# Reading an antibody interface on a bacterial DUF4440 protein

The antibody covers a helix and the loop after it on a bacterial DUF4440 domain-containing protein, and extends to nearby helical, loop and strand residues. Every structure and outcome here is a model's prediction, untested by experiment.

Target: MTVFDQLRRLEPIFHTPAFGRTLDDFARRMTDDYWEVGASGTRYGRAEILAHLAASPPVDAGQAGWALSEAGIAELGGGTYLFTYALTQGGRRTRRATLWVRAGDDWQIRYHQGTLCGRASSSQL

Starting antibody Fv: VH: QVQLVQSGAEVKETGESLNISCKVSGNSFTRYFISWVRQMPGNGLEWMGRIFPGLSVINYRPSFQGHVTISADKSTSTAYLQWRSLKASDTAMYYCARRRPYFAYVNTITPDSDIWGQGTMVTVSS VL: EIVMTQSPLTLPVTPGAPASISCRSSQSLLDDRGFSGVDWYLQKPGQSPQLLIYLDSKRFSGVPDRFSGSGSGTDFTLKISRVEAEDVGVYYCMQSTRLHDFGQGTRLEIK

A model of the two together, with the target as the first chain:
């Protein structure tokens, strides 16, 4: 199984069975210095995102009907990979970038960023 | 059986400091949210903020940010609500409440998912 | 901050009759994952609040099935199919999608 296939099964992060199901699973998937920027531009540290996820009901991306497209991967060296994709969640479209690092025979996230895309319409502003 | 036991009633003057406590008996203190809720005399409930002790993450209602401090001591399983300088408008009943995070226990109902302390009455005179 | 508006503020009910309490949020409570989170609490006279309903419609452990919750987005309802004397108190909705905000409360009274 290629690195692309391995990481694709884990994305979208926090929302696939392969990524994890519990707060402890998520913590094990994250480097100690993990951080992210949400699609709103808000910065979250590791503890902050874990607490945020803990406060919310779990969401499975497949059951929610989220669509992942335009996936790409780049090897950055030292077991580090950049995985990029577009994510459609109902009427909301974002572009995502995740930095993955190898952890033994498995993977951890180091960084994630979402960027909000406009949804085209006749009245788009 | 899990209980949240709050410190006793307080009578204070404007400008004094105060620290009230909420001790959680029973299982894992660090795996639950602890919220503080204010109820002014004759009024409804007002959420003030919460702490997740296992991650040391604190969130405040913006109107309380900077006026109160929420903290926890994991070694004693105790959450705290603190004022450096009390106002007369701080006269109220204060509740702590414990709530289970969804991911730690999946999405099943349990009897201990939401538990409240008995309340601490704080009276502030000028 | 989200304003939660309850209606009515006082609800006198004949024993055995149904009751309905409305709660409206100042903005949609749906998050970007498609969930909204409204909880319902009862505060009986002289007691701490107790959870009745969470995630809009799920009954908390030990809550009688005469209590039900419904709604999504901005409009939420708590229903009691047959009011009993033990149901007297103040009912609060609370949004849990973006931290927390309580409604102002509805006092249920027996006629």
């Amino acid at each position: 199984m290629t690195v692309f296939d391995q990481l694709r099964r884990l994305e979208p992060i926090f929302h696939t069975p392969a990524f994890g199901r519990t707060l402890d699973d998520f913590a094990r998937r994250m480097t100690d210095d993990y951080w992210e920027v949400g699609a709103s531009g808000t910065r979250y540290g590791r503890a902050e995102i874990l607490a945020h996820l803990a406060a919310s009901p779990p969401v499975d991306a497949g059951q929610a009907g989220w669509a992942l497209s335009e996936a790409g991967i780049a090897e950055l060296g030292g077991g580090t990979y950049l995985f990029t994709y577009a994510l459609t969640q109902g009427g909301r479209r974002t572009r995502r970038a995740t930095l993955w690092v190898r952890a033994g025979d498995d993977w951890q996230i180091r960084y994630h960023q979402g960027t909000l895309c406009g949804r085209a319409s006749s009245s788009q502003l | 059986q899990v209980q949240l036991v709050q410190s006793g009633a307080e009578v204070k003057e404007t400008g004094e400091s105060l620290n009230i406590s909420c001790k959680v008996s029973g299982n894992s203190f660090t795996r639950y949210f602890i919220s503080w809720v204010r109820q002014m005399p004759g009024n409804g409930l007002e959420w003030m903020g919460r702490i997740f002790p296992g991650l040391s993450v604190i969130n405040y209602r913006p109107s309380f940010q900077g006026h109160v401090t929420i903290s926890a001591d994991k070694s004693t399983s105790t959450a705290y609500l603190q004022w450096r300088s009390l106002k007369a408008s701080d006269t109220a009943m204060y509740y702590c409440a414990r709530r289970r995070p969804y991911f730690a226990y999946v999405n099943t109902i349990t009897p201990d998912s939401d538990i409240w302390g008995q309340g601490t009455m704080v009276t502030v005179s000028s | 901050e989200i304003v939660m508006t309850q209606s009515p503020l006082t609800l006198p009910v004949t024993p055995g009759a149904p009751a309905s309490i409305s709660c409206r949020s100042s903005q949609s409570l749906l998050d970007d994952r498609g969930f909204s989170g409204v909880d319902w609490y009862l505060q009986k006279p002289g007691q701490s609040p107790q959870l009745l309903i969470y995630l809009d419609s799920k009954r908390f452990s030990g809550v009688p099935d005469r209590f039900s919750g419904s709604g999504s987005g901005t409009d939420f309802t708590l229903k009691i199919s047959r009011v009993e004397a033990e149901d007297v108190g103040v009912y609060y909705c609370m949004q849990s999608t973006r931290l927390h905000d309580f409604g102002q409360g509805t006092r249920l009274e027996i006629k």

Numbering is sequential along each chain, not by an antibody scheme. Each mutant is made from, and compared with, the reference: the best design so far.

## The helix and the loop beyond it

Q: Does binding get worse or better with heavy-chain p.Phe103Leu plus light-chain p.Arg33Gly and p.Phe35Ile?

A: Worse, the model predicts, so the reference stays. Light-chain Arg33 gives up a hydrogen bond to target Ser56 and packing against Val59 and Trp66. Ile35 cannot hold target Pro57 and Val59 as Phe35 does, heavy-chain 103 remains peripheral, and the pose shifts. Lost light-chain contact is a plausible cause, though no mutation is isolated.

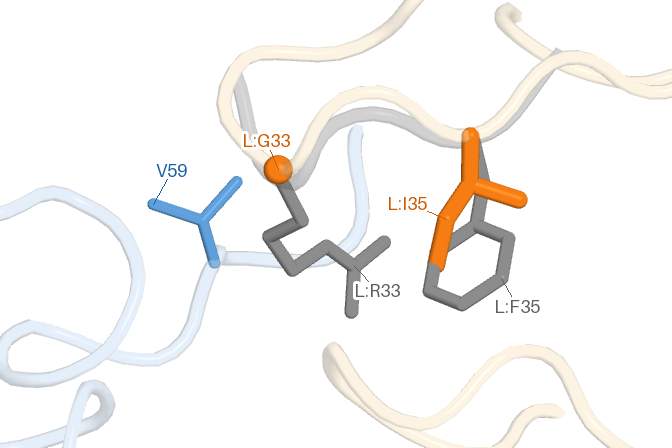
Light-chain p.Arg33Gly and p.Phe35Ile near target Val59, with the old binder laid onto the new pose (old side chains gray, new orange, target blue). These views use one predicted model apiece and draw its polar contacts as dashes; some don't hold up in repeat predictions, and the text doesn't count them.

Q: Does heavy-chain p.Phe33Trp and p.Tyr102Trp with light-chain p.Phe35Arg outperform the reference?

A: No, it is predicted to underperform badly and is discarded. The original aromatic rings together cover target Ala54 through Val59. Bulkier rings or a new charge might disturb this largely nonpolar stretch, but the mutant has no reliable pose to show how.

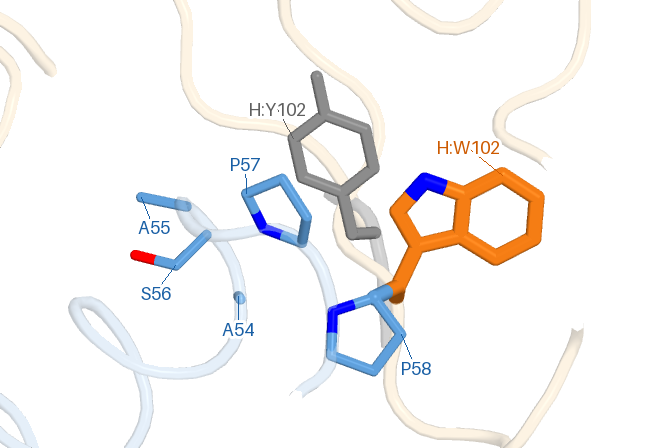
Heavy-chain p.Tyr102Trp with target Ala54 through Pro58.

Q: Would heavy-chain p.Pro101Ile with light-chain p.Leu55Tyr disrupt binding?

A: Yes, severely in the prediction, and neither is kept. Heavy-chain Pro101 rests on target Ala54, and light-chain Leu55 on target Pro57. The model cannot place the mutant with confidence, so altered loop shape and crowding are only guesses.

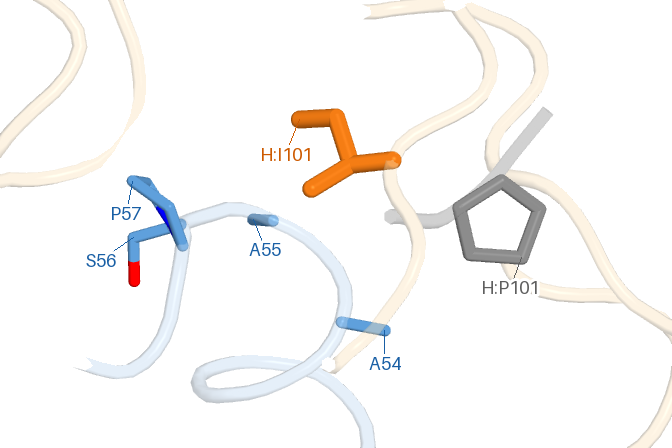
Heavy-chain p.Pro101Ile with target Ala54 through Pro57.

Q: What do heavy-chain p.Phe33Tyr and p.Leu55Asp with light-chain p.Phe35Val do to affinity?

A: They reduce predicted affinity, and the reference stands. In a different pose, heavy-chain Tyr33 leaves target Ala54 and Ala55 to hydrogen-bond with Glu48 and His52. Asp55 trades target Leu50 and Ala51 for backbone hydrogen bonds at Gly45 and Glu48, close to the latter's negative charge. Light-chain Val35 has no lasting contact. The new polar bonds apparently fail to repay the lost nonpolar packing.

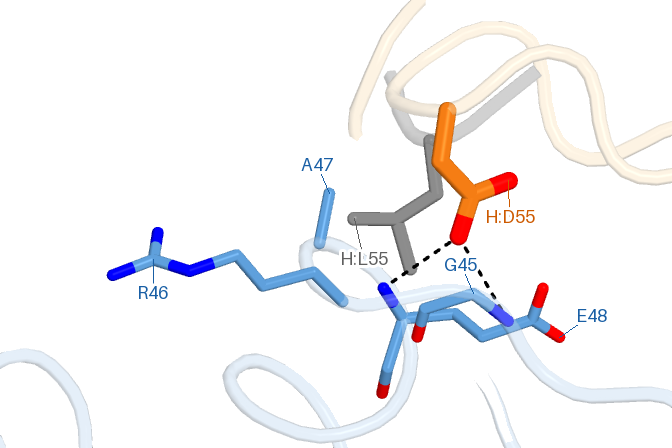
Heavy-chain p.Leu55Asp with target Gly45 through Glu48, the old binder laid onto the new pose.

## Contacts on either side of the helix

Q: Would I regret ordering heavy-chain p.Phe103Leu alone?

A: No, it improves predicted binding and becomes the reference. Phe103 only grazes the target, whereas leucine nestles among target Thr22, Leu23, Phe26, Leu53 and Ala54, with a backbone hydrogen bond to Ala54. Heavy-chain Ala104 and Tyr105 also engage target Leu23. The smaller side chain seems to let the loop settle, which points to the light-chain mutations as the first mutant's problem.

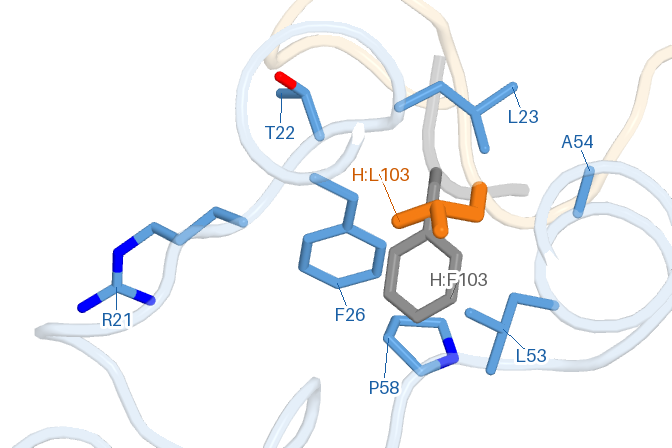
Heavy-chain p.Phe103Leu with target Leu23, Phe26, Leu53 and Ala54.

Q: Is binding worse or better with light-chain p.Arg33Phe?

A: Much worse, by prediction, so arginine stays. Phenylalanine leaves target Ser56, Val59 and Trp66 for Tyr44, Ile49 and His52, and its backbone bonds to His15. Neighbouring light-chain Asp32 loses its salt bridge to target Arg92. The rearrangement may be costly in this background, but the contacts do not explain so large a drop.

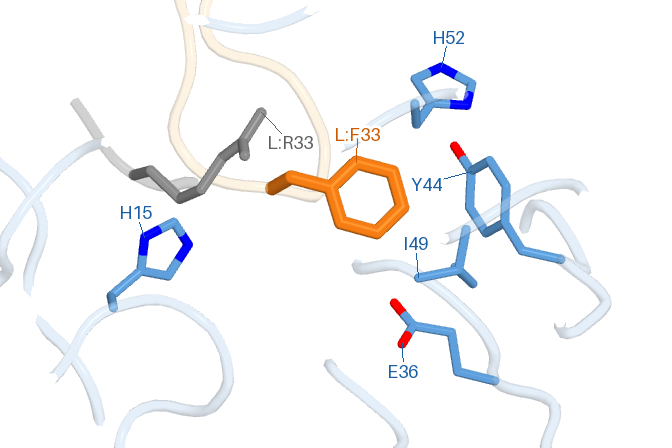
Light-chain p.Arg33Phe with target His15, Tyr44, Ile49 and His52, the old binder laid onto the new pose.

Q: Does heavy-chain p.Leu55Trp outperform the reference?

A: No, its predicted binding falls far short, and leucine is retained. Leu55 lies against target Leu50 and Ala51, and the mutant yields no trustworthy pose. Tryptophan is also hydrophobic, so its size or shape is the likelier obstacle on this helix face.

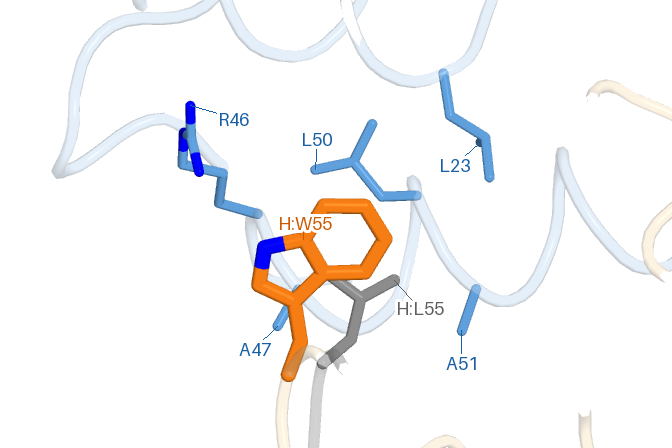
Heavy-chain p.Leu55Trp with target Ala47, Leu50 and Ala51.

Q: Would heavy-chain p.Leu103Arg, p.Ala104Gly and p.Val106Asp disrupt binding?

A: No, they enhance modelled binding, and all three enter the reference. Arg103 retains target Leu23, Phe26 and Leu53, reaches Pro58, and adds a hydrogen bond to the Leu53 backbone. Arginine can do both jobs because it has a long nonpolar stem and a polar tip.

Heavy-chain Gly104 keeps the backbone bond to target Leu23, Tyr105 gains bonds to target Thr22 and Asp24, and Asp106 stays marginal. Light-chain Arg33 meanwhile lets go of target Ser56 and Trp66. The credit belongs to the three mutations as a set.

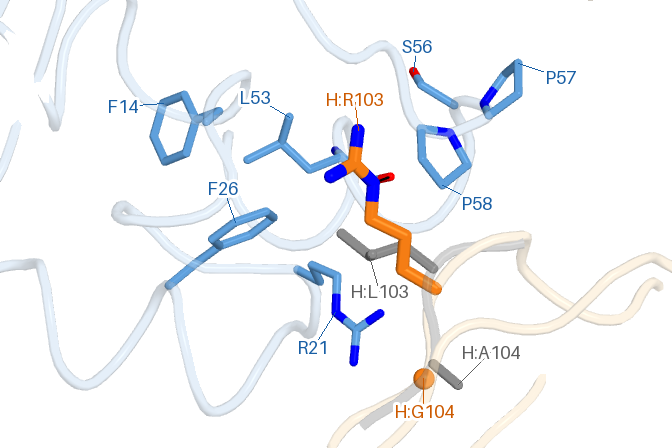
Heavy-chain p.Leu103Arg and p.Ala104Gly with target Phe26, Leu53 and Pro58.

Q: What does heavy-chain p.Pro101Arg with light-chain p.Arg33Phe do to affinity?

A: It raises predicted affinity, giving a new reference. Heavy-chain 101 touches target Ala54 either way. Before this change, light-chain Arg33 already sits by target His52, forming a salt bridge with Glu36 but lying near the like-charged Arg96. Phenylalanine removes both charge interactions and fits against target Phe14, Glu36, Tyr44, Ile49 and His52. Light-chain Asp32 exchanges its salt bridge to target Arg92 for hydrogen bonds to Ser40.

Since p.Arg33Phe fares poorly in the earlier background, its value probably depends on the remodelled heavy-chain loop, on Arg101, or on both.

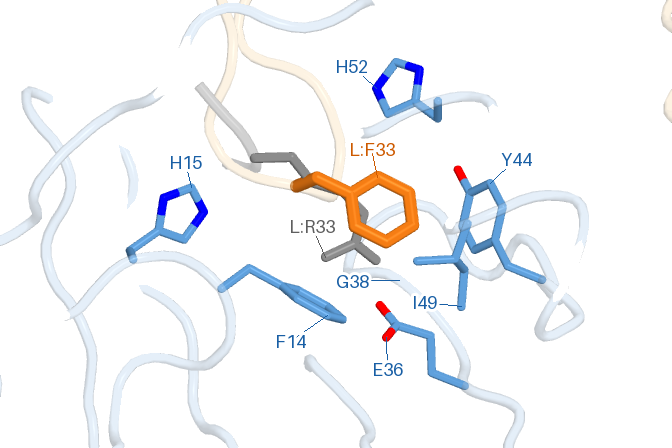
Light-chain p.Arg33Phe with target Phe14, Glu36, Tyr44, Ile49 and His52.

## The start of the helix

Q: Would I regret ordering heavy-chain p.Val57Ala?

A: Probably, as predicted binding gets far worse, so valine stays. Val57 spans target Ala47, Glu48 and Ala51, while alanine merely brushes Ala51. Target alanines offer little side chain of their own, so the antibody presumably has to supply the bulk.

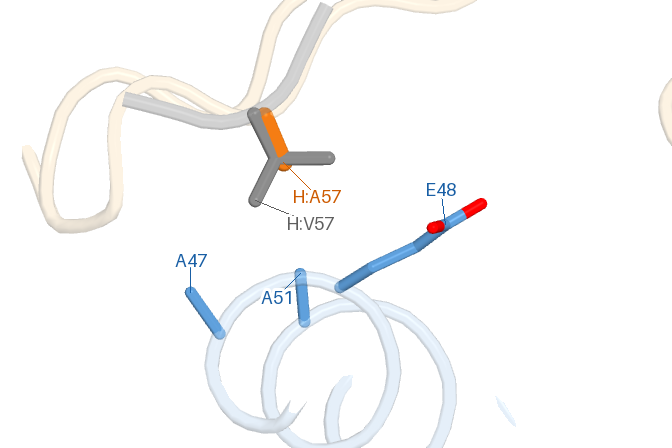
Heavy-chain p.Val57Ala with target Ala47, Glu48 and Ala51.

## Heavy-chain CDR3 and its light-chain neighbours

Q: Does binding get worse or better with heavy-chain p.Tyr105Gln and light-chain p.Gly34Ser?

A: Far worse, most likely, and both are dropped. Heavy-chain Tyr105 lies on target Leu23 and bonds through its backbone to Thr22 and Asp24, while glutamine only skims Arg21 and Asp60. Heavy-chain Tyr102 and Arg103 also lose hydrogen bonds to the target helix, suggesting the loop is dislodged. Light-chain 34 makes little contact either way, but replacing glycine could restrict its backbone, so either mutation may be responsible.

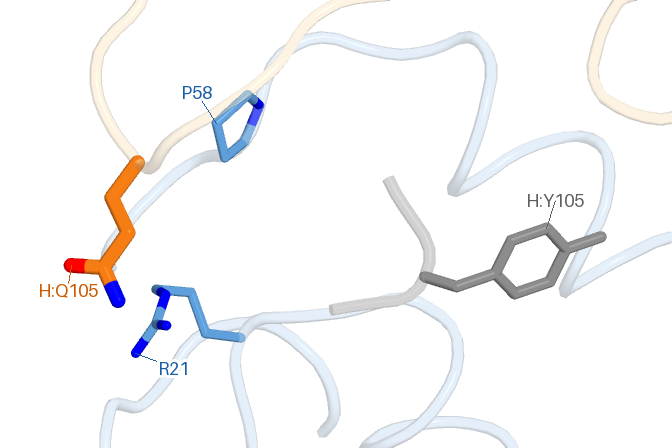
Heavy-chain p.Tyr105Gln with target Arg21 and Pro58, the old binder laid onto the new pose.

Q: Does heavy-chain p.Tyr102Phe and p.Asn107Tyr with light-chain p.Phe33Thr outperform the reference?

A: No, it is expected to do far worse and is set aside. No dependable pose emerges. Threonine is probably too small to replace light-chain Phe33 among the target's aromatic residues. However, heavy-chain 102 also loses a hydroxyl and the peripheral 107 gains a ring, so the cause is unresolved.

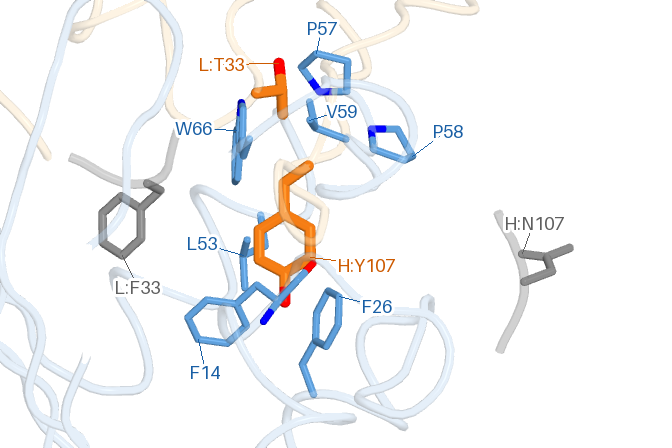
Light-chain p.Phe33Thr and heavy-chain p.Asn107Tyr with target Phe14, Phe26, Pro57 and Trp66, the mutant laid onto the earlier design's pose.

Q: Would heavy-chain p.Tyr102Trp alone disrupt binding?

A: No, predicted binding looks undisturbed, and the reference is unchanged. Tryptophan preserves the backbone bond to target Ala54 and the contacts with Ala55, Ser56 and Pro57, adding Pro58. Either ring seems to serve here. That hints that the other two mutations spoil the second mutant, although the background differs.

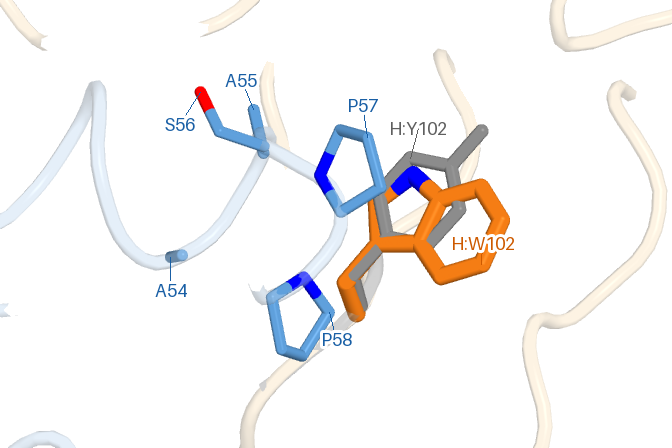
Heavy-chain p.Tyr102Trp with target Ala54 through Pro58.

Q: What do heavy-chain p.Tyr105Arg and light-chain p.Leu55Gly do to affinity?

A: They leave predicted affinity about the same and are not adopted. Heavy-chain Arg105 forms a salt bridge with target Asp24, but the loop loses several backbone bonds. Light-chain Gly55 gives up target Pro57, while heavy-chain Arg103 gains a bond to the target Ser56 backbone. Gains and losses may cancel.

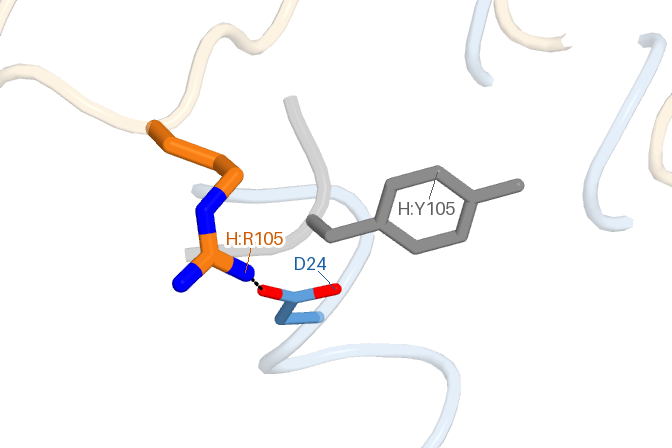
Heavy-chain p.Tyr105Arg with target Asp24, the old binder laid onto the new pose.

Q: Would I regret ordering heavy-chain p.Asp106Ser?

A: Not really, since modelled binding is essentially unchanged, and the reference keeps aspartate. Both side chains sit at the fringe of target Thr22 and Asp24, so the charge here appears to matter little.

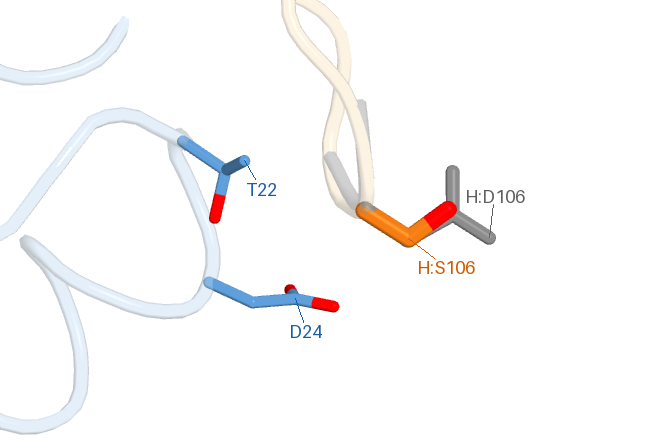
Heavy-chain p.Asp106Ser with target Thr22 and Asp24.

## The whole interface

The best design carries heavy-chain p.Pro101Arg, p.Phe103Arg, p.Ala104Gly and p.Val106Asp, plus light-chain p.Arg33Phe. It is predicted to bind far better than the start, with a confidently modelled interface.

Final design: VH: QVQLVQSGAEVKETGESLNISCKVSGNSFTRYFISWVRQMPGNGLEWMGRIFPGLSVINYRPSFQGHVTISADKSTSTAYLQWRSLKASDTAMYYCARRRRYRGYDNTITPDSDIWGQGTMVTVSS VL: EIVMTQSPLTLPVTPGAPASISCRSSQSLLDDFGFSGVDWYLQKPGQSPQLLIYLDSKRFSGVPDRFSGSGSGTDFTLKISRVEAEDVGVYYCMQSTRLHDFGQGTRLEIK

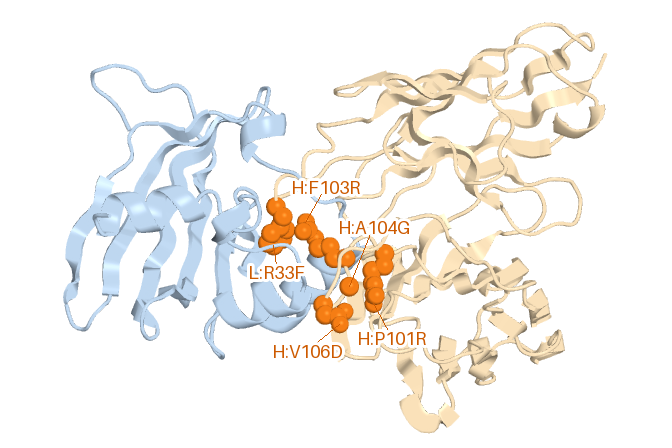
The final complex, target pale blue and binder pale orange, with side chains that differ from the start as orange spheres.

Along the target helix from Ala47 to Ala55, the predictions favor medium-sized nonpolar side chains at heavy-chain 55 and 57, alongside heavy-chain Phe33 and Phe52. They favor tyrosine or tryptophan at heavy-chain 102, and leucine or, with its accompanying mutations, arginine at 103, reaching target Phe26 and Leu53. Heavy-chain 104 and 105 contribute backbone bonds to target Thr22 through Asp24, while 106 accepts aspartate or serine.

On the light chain, the predictions favor keeping Phe35 over target Pro57 and Val59, although it is never varied alone. Phe33 suits the patch around target Tyr44, Ile49 and His52, but is favored only with the remodelled heavy-chain loop, including Arg101.

The predictions argue against tryptophan at heavy-chain 55, alanine at heavy-chain 57, and combinations that trade nonpolar packing on the helix for polar contacts.